Designing an antibody Fv against a pyridoxamine 5'-phosphate oxidase domain protein

The target is a pyridoxamine 5'-phosphate oxidase N-terminal domain-containing protein from Actinomycetes.

Target sequence: MSVIDEIGRSKHVSLVTFKRDGTGVATPVWHVTEGNELYVVSEAKAWKVKRVRNTGRAEVTVCDLRGRIAPGAASAKGTARLLDEAGTAAAREKLARKYVSSRVGNWFARLLHLRRPPLVAIAVTL

Starting Fv, with VH and VL each numbered sequentially: VH: QVQLQESGAGLVKPSETLSLTCGVAGGSISDANLSWIRQPPGKGLEWIGEILDEDTTYYNPSLKSRVTISVDTSKSQFSLKLSSVTAADTAVYYCARTEDGDSDHNAFDYWGQGTLVTVSS VL: DIQMTQSPSILSASVGDRVTITCRASQSIGNRLAWYQQKPGKAPTLVIYDASKLYSGVPSRFSGTESGTEFTLTISSLQPDDFATYYCQQYRYDYYTFGQGTKLEIK

Computed backbone of the complex, before any changes:
């Protein structure tokens, strides 16, 4: 089984994004993989989004929900980009199929006219 | 140590454009989010907007039609322009900086000392 | 829009008192809340971020808590340096809002 397949099966990855000075910052994220692309949806103002905009580098490693990495966990390096509104909507749909609760939360917010934080998708090519 | 300093005209006529610049020293401007915040005399704080990079800005919805924030990374400066000012725009104007730390916070780690801008005939 | 409502507007207290200032968000903001201290003629300074995390260099007598949409700033034993105006600020969304402020005065 390939490293990308192991990553795709996992529930969480530690997503490392990089500052301009080369410092990597790891955050545990939900994700969905299609082919060699991994998608993450984040709040638009999150620092990981700014790091992707600035450097376009990412590394992913399978982790638990708190970002803890077991010995031998699948890991891959890649390039990252931000998607536009259409790409973000598509990524949210893919994530919703994988993680049912996020889809329900979004629907209820729209029904109740609650303000939602702006979101943006990160696409990582592995 | 990061330091921020506001500069610009302290008196602006009604209907004209308020223009301020903030110089940033002691830290990379590219690795921070930069905001303008104002405080009318004797009143509370109002966030005006922020700039994340040359292409990414966010504005207070109540001001967005009149506000432009821009950055010049080569000069380590960012600026505020507020058009069509009235007496209601009289305030102390602060620039502020959010650091990319080990947390995903968007609180303001560093503030300039503030500059009073008076809108008067 | 998200409104942040502080109470009380003015709080009179003596050195050594335990004081609590409250901030309520009009809808959920998670833990995306900061507290600032502002002395007359000075810029605000960051005290608490992420609702409960103490900013570097801030004395340990300051603490923050959250419960739903209600947030508190507590000073466990008030010192002379603590008399100031305090503001909360939400940063959950693509715009930020401040509470109206709480002036902490000497009794």
């Amino acid at each position: 089984m390939s490293v990308i397949d192991e990553i795709g099966r996992s529930k969480h990855v530690s997503l490392v994004t990089f500052k301009r000075d080369g410092t990597g910052v790891a955050t545990p994220v939900w994700h969905v993989t299609e082919g060699n692309e991994l998608y993450v949806v984040s709040e638009a103002k999150a620092w990981k989004v700014k790091r992707v905009r600035n450097t376009g580098r990412a590394e992913v490693t399978v982790c638990d929900l708190r970002g803890r990495i077991a010995p031998g966990a699948a890991s891959a390096k890649g390039t990252a980009r931000l998607l536009d509104e259409a790409g973000t909507a598509a990524a949210r749909e893919k994530l919703a199929r994988k993680y049912v609760s996020s889809r329900v939360g979004n629907w209820f917010a729209r029904l109740l006219h609650l303000r939602r934080p702006p979101l943006v998708a990160i696409a990582v090519t592995l | 140590q990061v330091q921020l300093q506001e500069s610009g005209a302290g008196l602006v006529k009604p209907s004209e454009t308020l223009s301020l610049t903030c110089g940033v020293a002691g830290g990379s401007i590219s690795d921070a989010n930069l905001s303008w915040i104002r405080q009318p005399p004797g009143k509370g704080l109002e966030w005006i907007g922020e700039i994340l990079d040359e292409d990414t800005t966010y504005y207070n919805p109540s001001l967005k039609s009149r506000v432009t924030i821009s950055v010049d990374t080569s000069k380590s400066q960012f600026s505020l322009k507020l058009s069509s000012v009235t007496a209601a725009d009289t305030a102390v104007y602060y620039c502020a900086r959010t650091e990319d730390g080990d947390s995903d916070h968007n609180a303001f780690d560093y503030w300039g000392q503030g500059t009073l801008v008076t809108v008067s005939s | 829009d998200i409104q942040m409502t502080q109470s009380p507007s003015i709080l009179s207290a003596s050195v050594g008192d335990r004081v609590t200032i409250t901030c309520r968000a009009s809808q959920s903001i998670g833990n995306r809340l900061a507290w600032y201290q502002q002395k007359p003629g000075k810029a605000p300074t960051l005290v608490i971020y992420d609702a409960s995390k103490l900013y570097s260099g801030v004395p340990s007598r300051f603490s923050g808590t959250e419960s739903g949409t209600e947030f508190t700033l507590t000073i466990s034993s008030l010192q002379p340096d603590d008399f100031a105006t305090y503001y909360c600020q939400q940063y959950r969304y693509d715009y930020y809002t401040f509470g109206q402020g709480t002036k902490l005065e000497i009794k």

All structures and outcomes described here are predicted by computation, and none has been measured in a laboratory.

1. What does VH T98S do in CDR-H3? Result: the modelled interface stays about the same. VH Thr98 rests against target Trp47, while serine, one methyl group smaller, only grazes the ring. That contact seems to matter little, and the starting design remains the best so far.

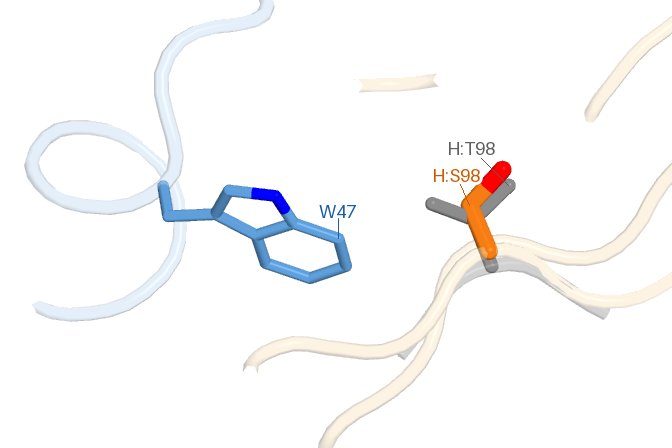
VH T98S beside target Trp47, with the old side chain in gray, the new one in orange and the target in blue. Throughout, dashed lines are the polar contacts of just the one model drawn; the text follows the consensus of the predictions, so the two can differ.

2. How does VH D100V, also in CDR-H3, fare? Result: the modelled interface deteriorates sharply. VH Asp100 forms a salt bridge with target Arg51, lies against target Lys19 and Trp47, and makes a backbone hydrogen bond to that lysine. The valine candidate cannot be placed reliably, so its contacts are unknown, but losing the charge pair is a plausible cause.

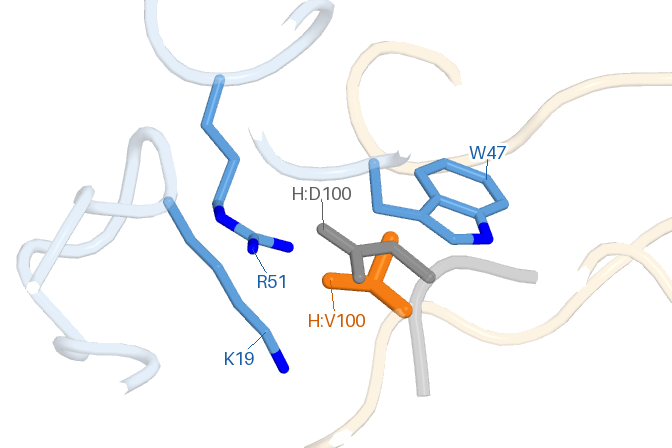
VH D100V with target Lys19, Trp47 and Arg51.

3. What about VH D31G in CDR-H1? Result: there is little change in the modelled interface. VH Asp31 sits near another negative charge, target Asp21. Glycine removes that pairing and brushes target Trp47 and Lys50, while VL Gln27 gains contact with target Arg115. Any relief from repulsion appears small, and the change is not kept.

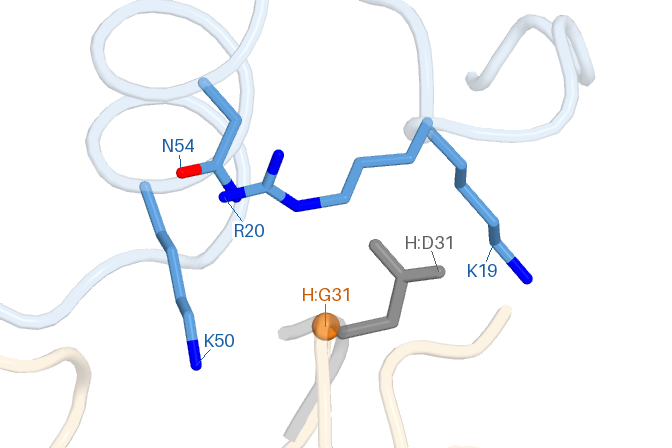
VH D31G with target Lys19, Arg20, Lys50 and Asn54.

4. What happens when CDR-H3 takes both VH D104L and N106Y? Result: the modelled interface deteriorates severely. VH Asp104 touches target Ala46, hydrogen-bonds to the backbone of target Trp47 and pairs with target Lys48. VH Asn106 only skims target Lys45 and Trp47. Leucine cannot make aspartate's polar bonds, but with two changes and no dependable pose, the cause stays open.

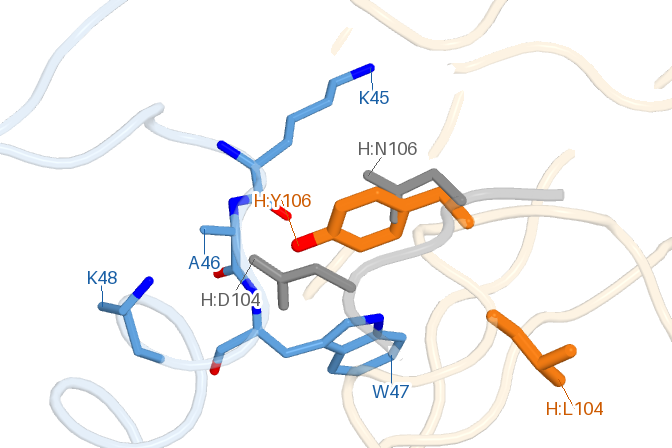
VH D104L and N106Y, laid onto the earlier design's pose, with target Lys45, Ala46, Trp47 and Lys48.

5. What is the effect of VL R92H in CDR-L3? Result: the modelled interface holds roughly steady. Histidine keeps arginine's contact with target Pro117 but loses its salt bridge to target Glu43, suggesting that this bridge is dispensable here. The best design so far retains arginine.

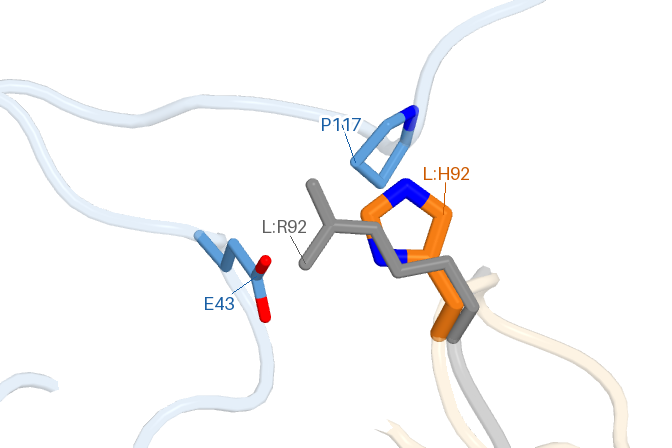
VL R92H with target Glu43 and Pro117.

6. How do VL D94V and Y96W fare together in CDR-L3? Result: a large deterioration of the modelled interface. VL Asp94 pairs with target Arg115, touches target Pro118 and makes a backbone hydrogen bond to target Lys45. VL Tyr96 lies against that lysine and hydrogen-bonds to it too. The candidate's placement is uncertain, and lost charge, added bulk or both could be responsible.

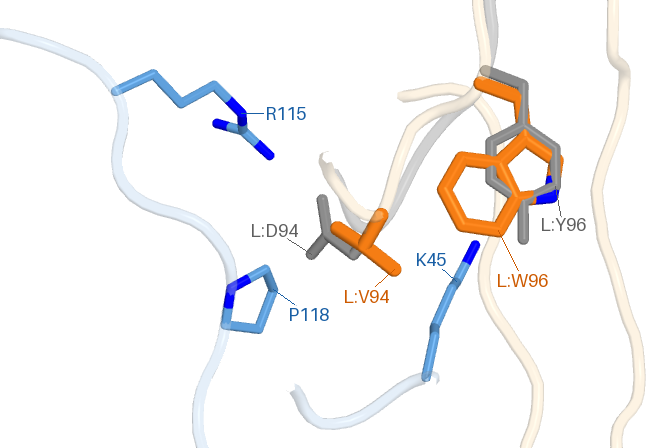
VL D94V and Y96W, laid onto the earlier design's pose, with target Lys45, Arg115 and Pro118.

7. What if CDR-H3 carries VH D100R? Result: the modelled interface deteriorates badly. No trustworthy pose emerges, but arginine would bring a positive charge to where aspartate meets target Lys19 and Arg51. Taken with the valine candidate, this suggests that the site favors an acid.

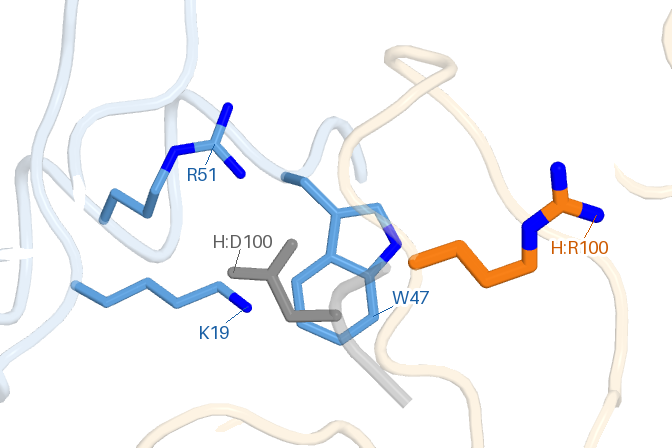
VH D100R with target Lys19, Trp47 and Arg51.

8. What comes of VH Y58D in CDR-H2 with VH D104F in CDR-H3? Result: the modelled interface deteriorates. The first change removes a ring that leans on target Lys45, and the second removes the acid that engages target Lys48 and the backbone of target Trp47. Either loss could matter, and the pose is too uncertain to show what replaces them.

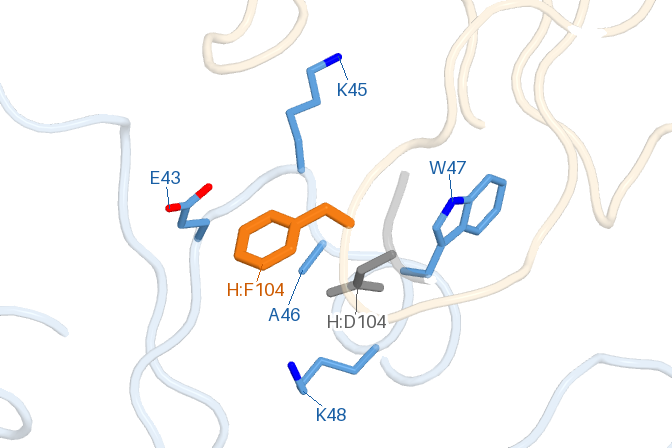
VH D104F with target Glu43, Lys45, Ala46, Trp47 and Lys48.

9. What does VH T56I do in CDR-H2? Result: the modelled interface improves. Threonine has no lasting target contact, whereas isoleucine settles against target Arg53. Arginine offers a hydrocarbon stem as well as a charge, which probably suits the nonpolar side chain. Elsewhere, VH Asp31 gains a hydrogen bond to the backbone of target Arg20, while VL Asp94 and Tyr96 lose their packing against target Pro118 and Lys45, respectively. This becomes the best design so far.

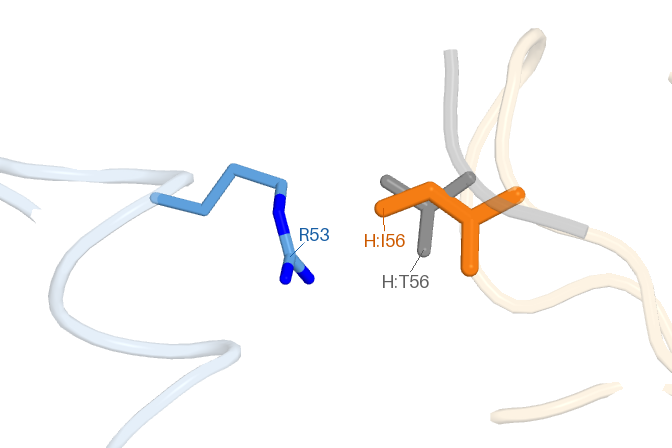
VH T56I with target Arg53.

10. How does this design respond to VH D100Y and VL Y96E, one in each CDR3? Result: its modelled interface deteriorates steeply. The changes remove the acid paired with target Arg51 and the tyrosine hydrogen-bonded to target Lys45, and leave no reliable pose. The earlier single changes suggest that losing VH Asp100 could suffice, though the VL change may contribute.

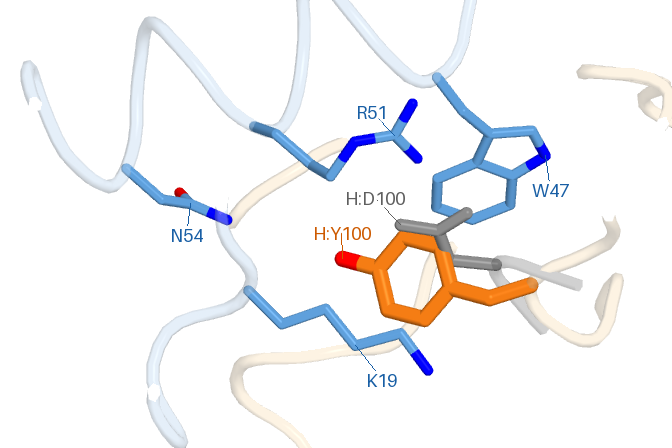
VH D100Y with target Lys19, Trp47, Arg51 and Asn54.

11. What follows from combining VH N33M, VH T98S and VL Y95S? Result: an improvement in the modelled interface. In CDR-H1, VH Asn33 touches target Trp47 and hydrogen-bonds to target Lys50, while methionine lies against both. VH Ser98 only grazes the tryptophan. In CDR-L3, VL Ser95 gives up tyrosine's hydrogen bond and packing with target Arg115 and just reaches target Lys45. VH Ser30 gains a backbone hydrogen bond and VH Asp53 a salt bridge to target Lys50, and VH Leu52 meets target Lys45. VH Asp31 and Ala32 lose their hydrogen bonds, and the former no longer sits near target Asp21. Methionine's flexible, nonpolar chain may suit its neighbors, but no candidate isolates it. All three changes carry forward.

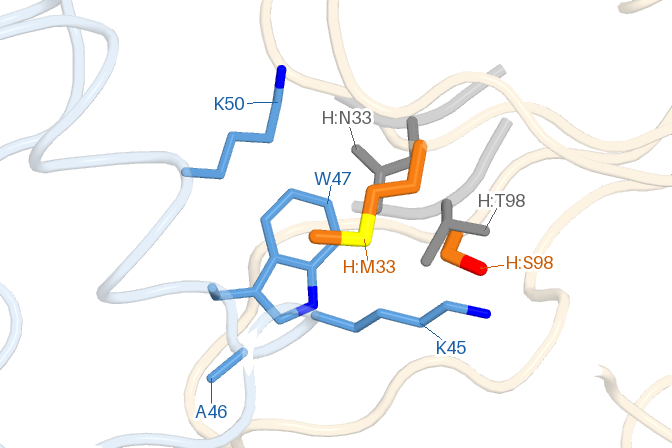
VH N33M and T98S with target Lys45, Ala46, Trp47 and Lys50.

12. What do three aromatic changes, VH D53Y, VH S98F and VL D94Y, do? Result: the modelled interface deteriorates greatly. VH Asp53 in CDR-H2 pairs with target Lys50 and Arg53, and VL Asp94 with target Arg115. Tyrosine can make none of these salt bridges, and phenylalanine adds bulk near target Trp47. Without a credible pose, both explanations remain tentative.

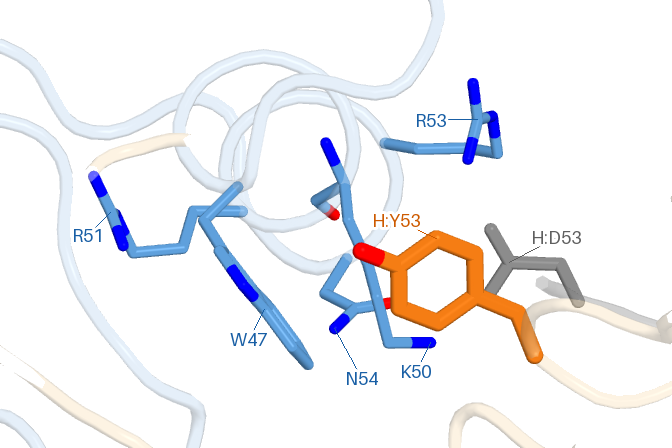
VH D53Y, laid onto the earlier design's pose, with target Trp47, Lys50, Arg51, Arg53 and Asn54.

13. How about VH S30W in CDR-H1 with VL D94W in CDR-L3? Result: the modelled interface suffers a major deterioration. Both positions keep their backbone hydrogen bonds. VH Trp30 reaches target Arg20, and VL Trp94 spreads over target Lys45, Pro117 and Pro118, but the salt bridge to target Arg115 is gone. Target Lys45 also loses hydrogen bonds with VH Asn106 and VL Tyr93, while gaining one with VL Tyr96. The added packing apparently cannot offset the polar losses.

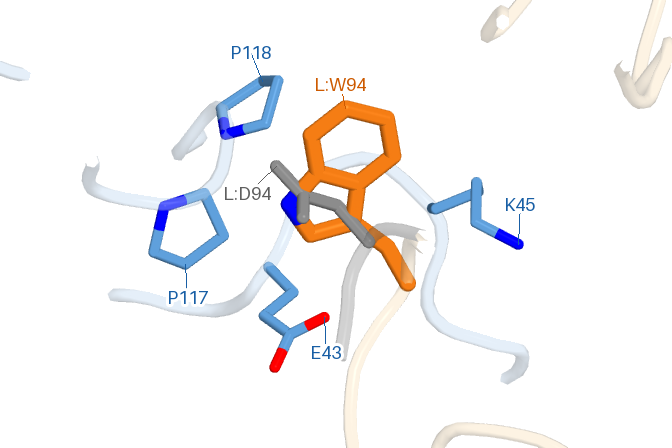
VL D94W, with the old binder laid onto the new pose, beside target Glu43, Lys45, Pro117 and Pro118.

14. What happens with VH M33Y in CDR-H1 and VH S98F in CDR-H3? Result: the modelled interface deteriorates sharply. Tyrosine touches target Lys45 and Lys50 and hydrogen-bonds to the backbone of target Ala46, but lacks methionine's contact with target Trp47, which phenylalanine now meets. VH Asp104 gains hydrogen bonds to the target backbone as VH His105 and Asn106 lose theirs to the same stretch. Crowding is possible, but the contacts do not clearly explain so large a drop.

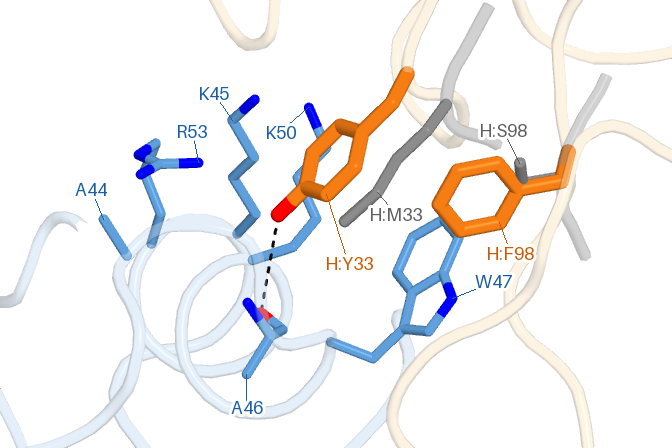
VH M33Y and S98F with target Ala44, Lys45, Ala46, Trp47, Lys50 and Arg53.

15. How do VH S30R in CDR-H1 and VH N106H in CDR-H3 fare? Result: with this pair, the modelled interface improves. Arginine keeps the backbone hydrogen bond to target Lys50 and lies alongside target Arg20 despite their like charges. Histidine trades asparagine's hydrogen bond to the backbone of target Lys45 for packing against that residue and target Trp47. VH Asp104 adds hydrogen bonds to the backbone of target Trp47 and Lys48, plus a salt bridge to target Arg51. A better-seated CDR-H3 may explain the gain, though the credit cannot be divided. Both changes join the best design so far.

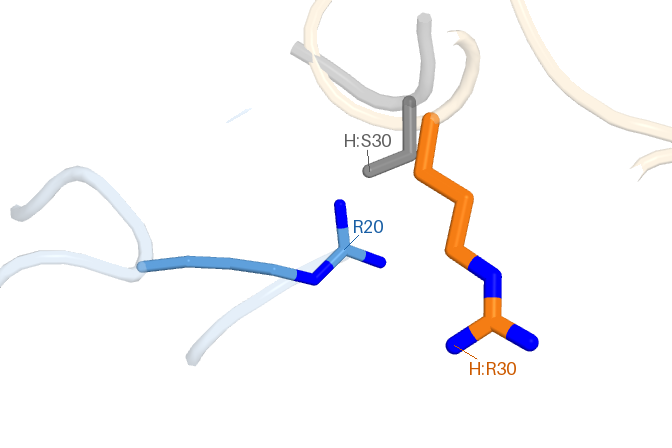
VH S30R with target Arg20.

16. What is the effect of VH L52F in CDR-H2 with VH D100T and S103G in CDR-H3? Result: a steep deterioration in the modelled interface. Phenylalanine touches target Lys50 but loses leucine's backbone hydrogen bond to it and its contact with target Lys45. Threonine still rests against target Lys19 and Trp47, yet loses the backbone bond to the lysine and offers target Arg51 only a hydrogen bond. Glycine drops serine's faint contact with target Trp47. VH Asp104 loses hydrogen bonds to the target backbone, while VH Asp31 and VL Arg92 gain contacts. The outcome fits a need for VH Asp100 without isolating it.

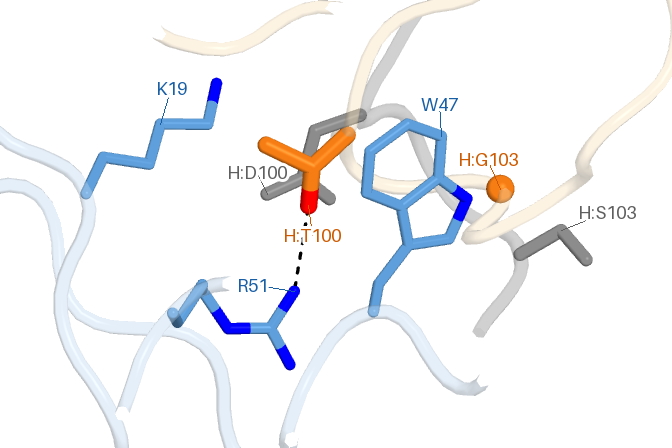
VH D100T and S103G with target Lys19, Trp47 and Arg51.

17. What if VH H106N restores asparagine in CDR-H3, alongside VL R92Q in CDR-L3? Result: the modelled interface deteriorates. Asparagine regains its hydrogen bond to the backbone of target Lys45, and VH Glu50 now leans on that lysine, but histidine's packing and the recently added bonds of VH Asp104 vanish. Glutamine reduces the salt bridge with target Glu43 to a hydrogen bond. Since that bridge seems dispensable in candidate 5, the VH change is the likelier cause.

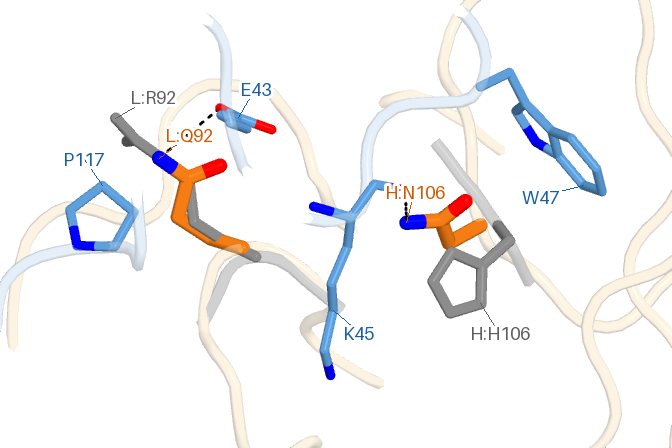
VH H106N and VL R92Q with target Glu43, Lys45, Trp47 and Pro117.

The best design overall is candidate 15, which carries VH S30R, N33M, T56I, T98S and N106H, together with VL Y95S. Its modelled interface is greatly improved over the start and is predicted with confidence.

Final Fv: VH: QVQLQESGAGLVKPSETLSLTCGVAGGSIRDAMLSWIRQPPGKGLEWIGEILDEDITYYNPSLKSRVTISVDTSKSQFSLKLSSVTAADTAVYYCARSEDGDSDHHAFDYWGQGTLVTVSS VL: DIQMTQSPSILSASVGDRVTITCRASQSIGNRLAWYQQKPGKAPTLVIYDASKLYSGVPSRFSGTESGTEFTLTISSLQPDDFATYYCQQYRYDSYTFGQGTKLEIK

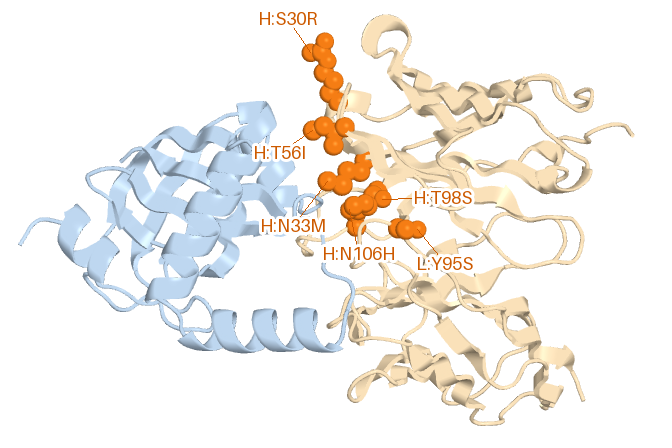
The final complex, with the target in pale blue, the binder in pale orange and side chains that differ from the start as orange spheres.

On this lysine- and arginine-rich surface, the predictions favor well-placed acids. The clearest case is VH Asp100, facing target Arg51. Also favored, though only ever replaced alongside other changes, are VH Asp104 at target Lys48 and Arg51, VH Asp53 at target Lys50 and Arg53, and VL Asp94 at target Arg115. Target Lys45 is held by VH Glu50 and surrounded by VH Leu52, VH Tyr58 and VL Tyr96.

Around those charges, the predictions favor moderately sized side chains that pack against target Trp47 and the long stems of the basic residues. VH Ile56 helps on its own, while VH Met33 and His106 belong to favorable combinations, as does the longer VH Arg30. VH position 31 tolerates glycine, and VL position 92 histidine. The predictions favor keeping VH position 98 small, and they disfavor trading the paired aspartates for neutral or positive side chains, even when a large ring adds contact.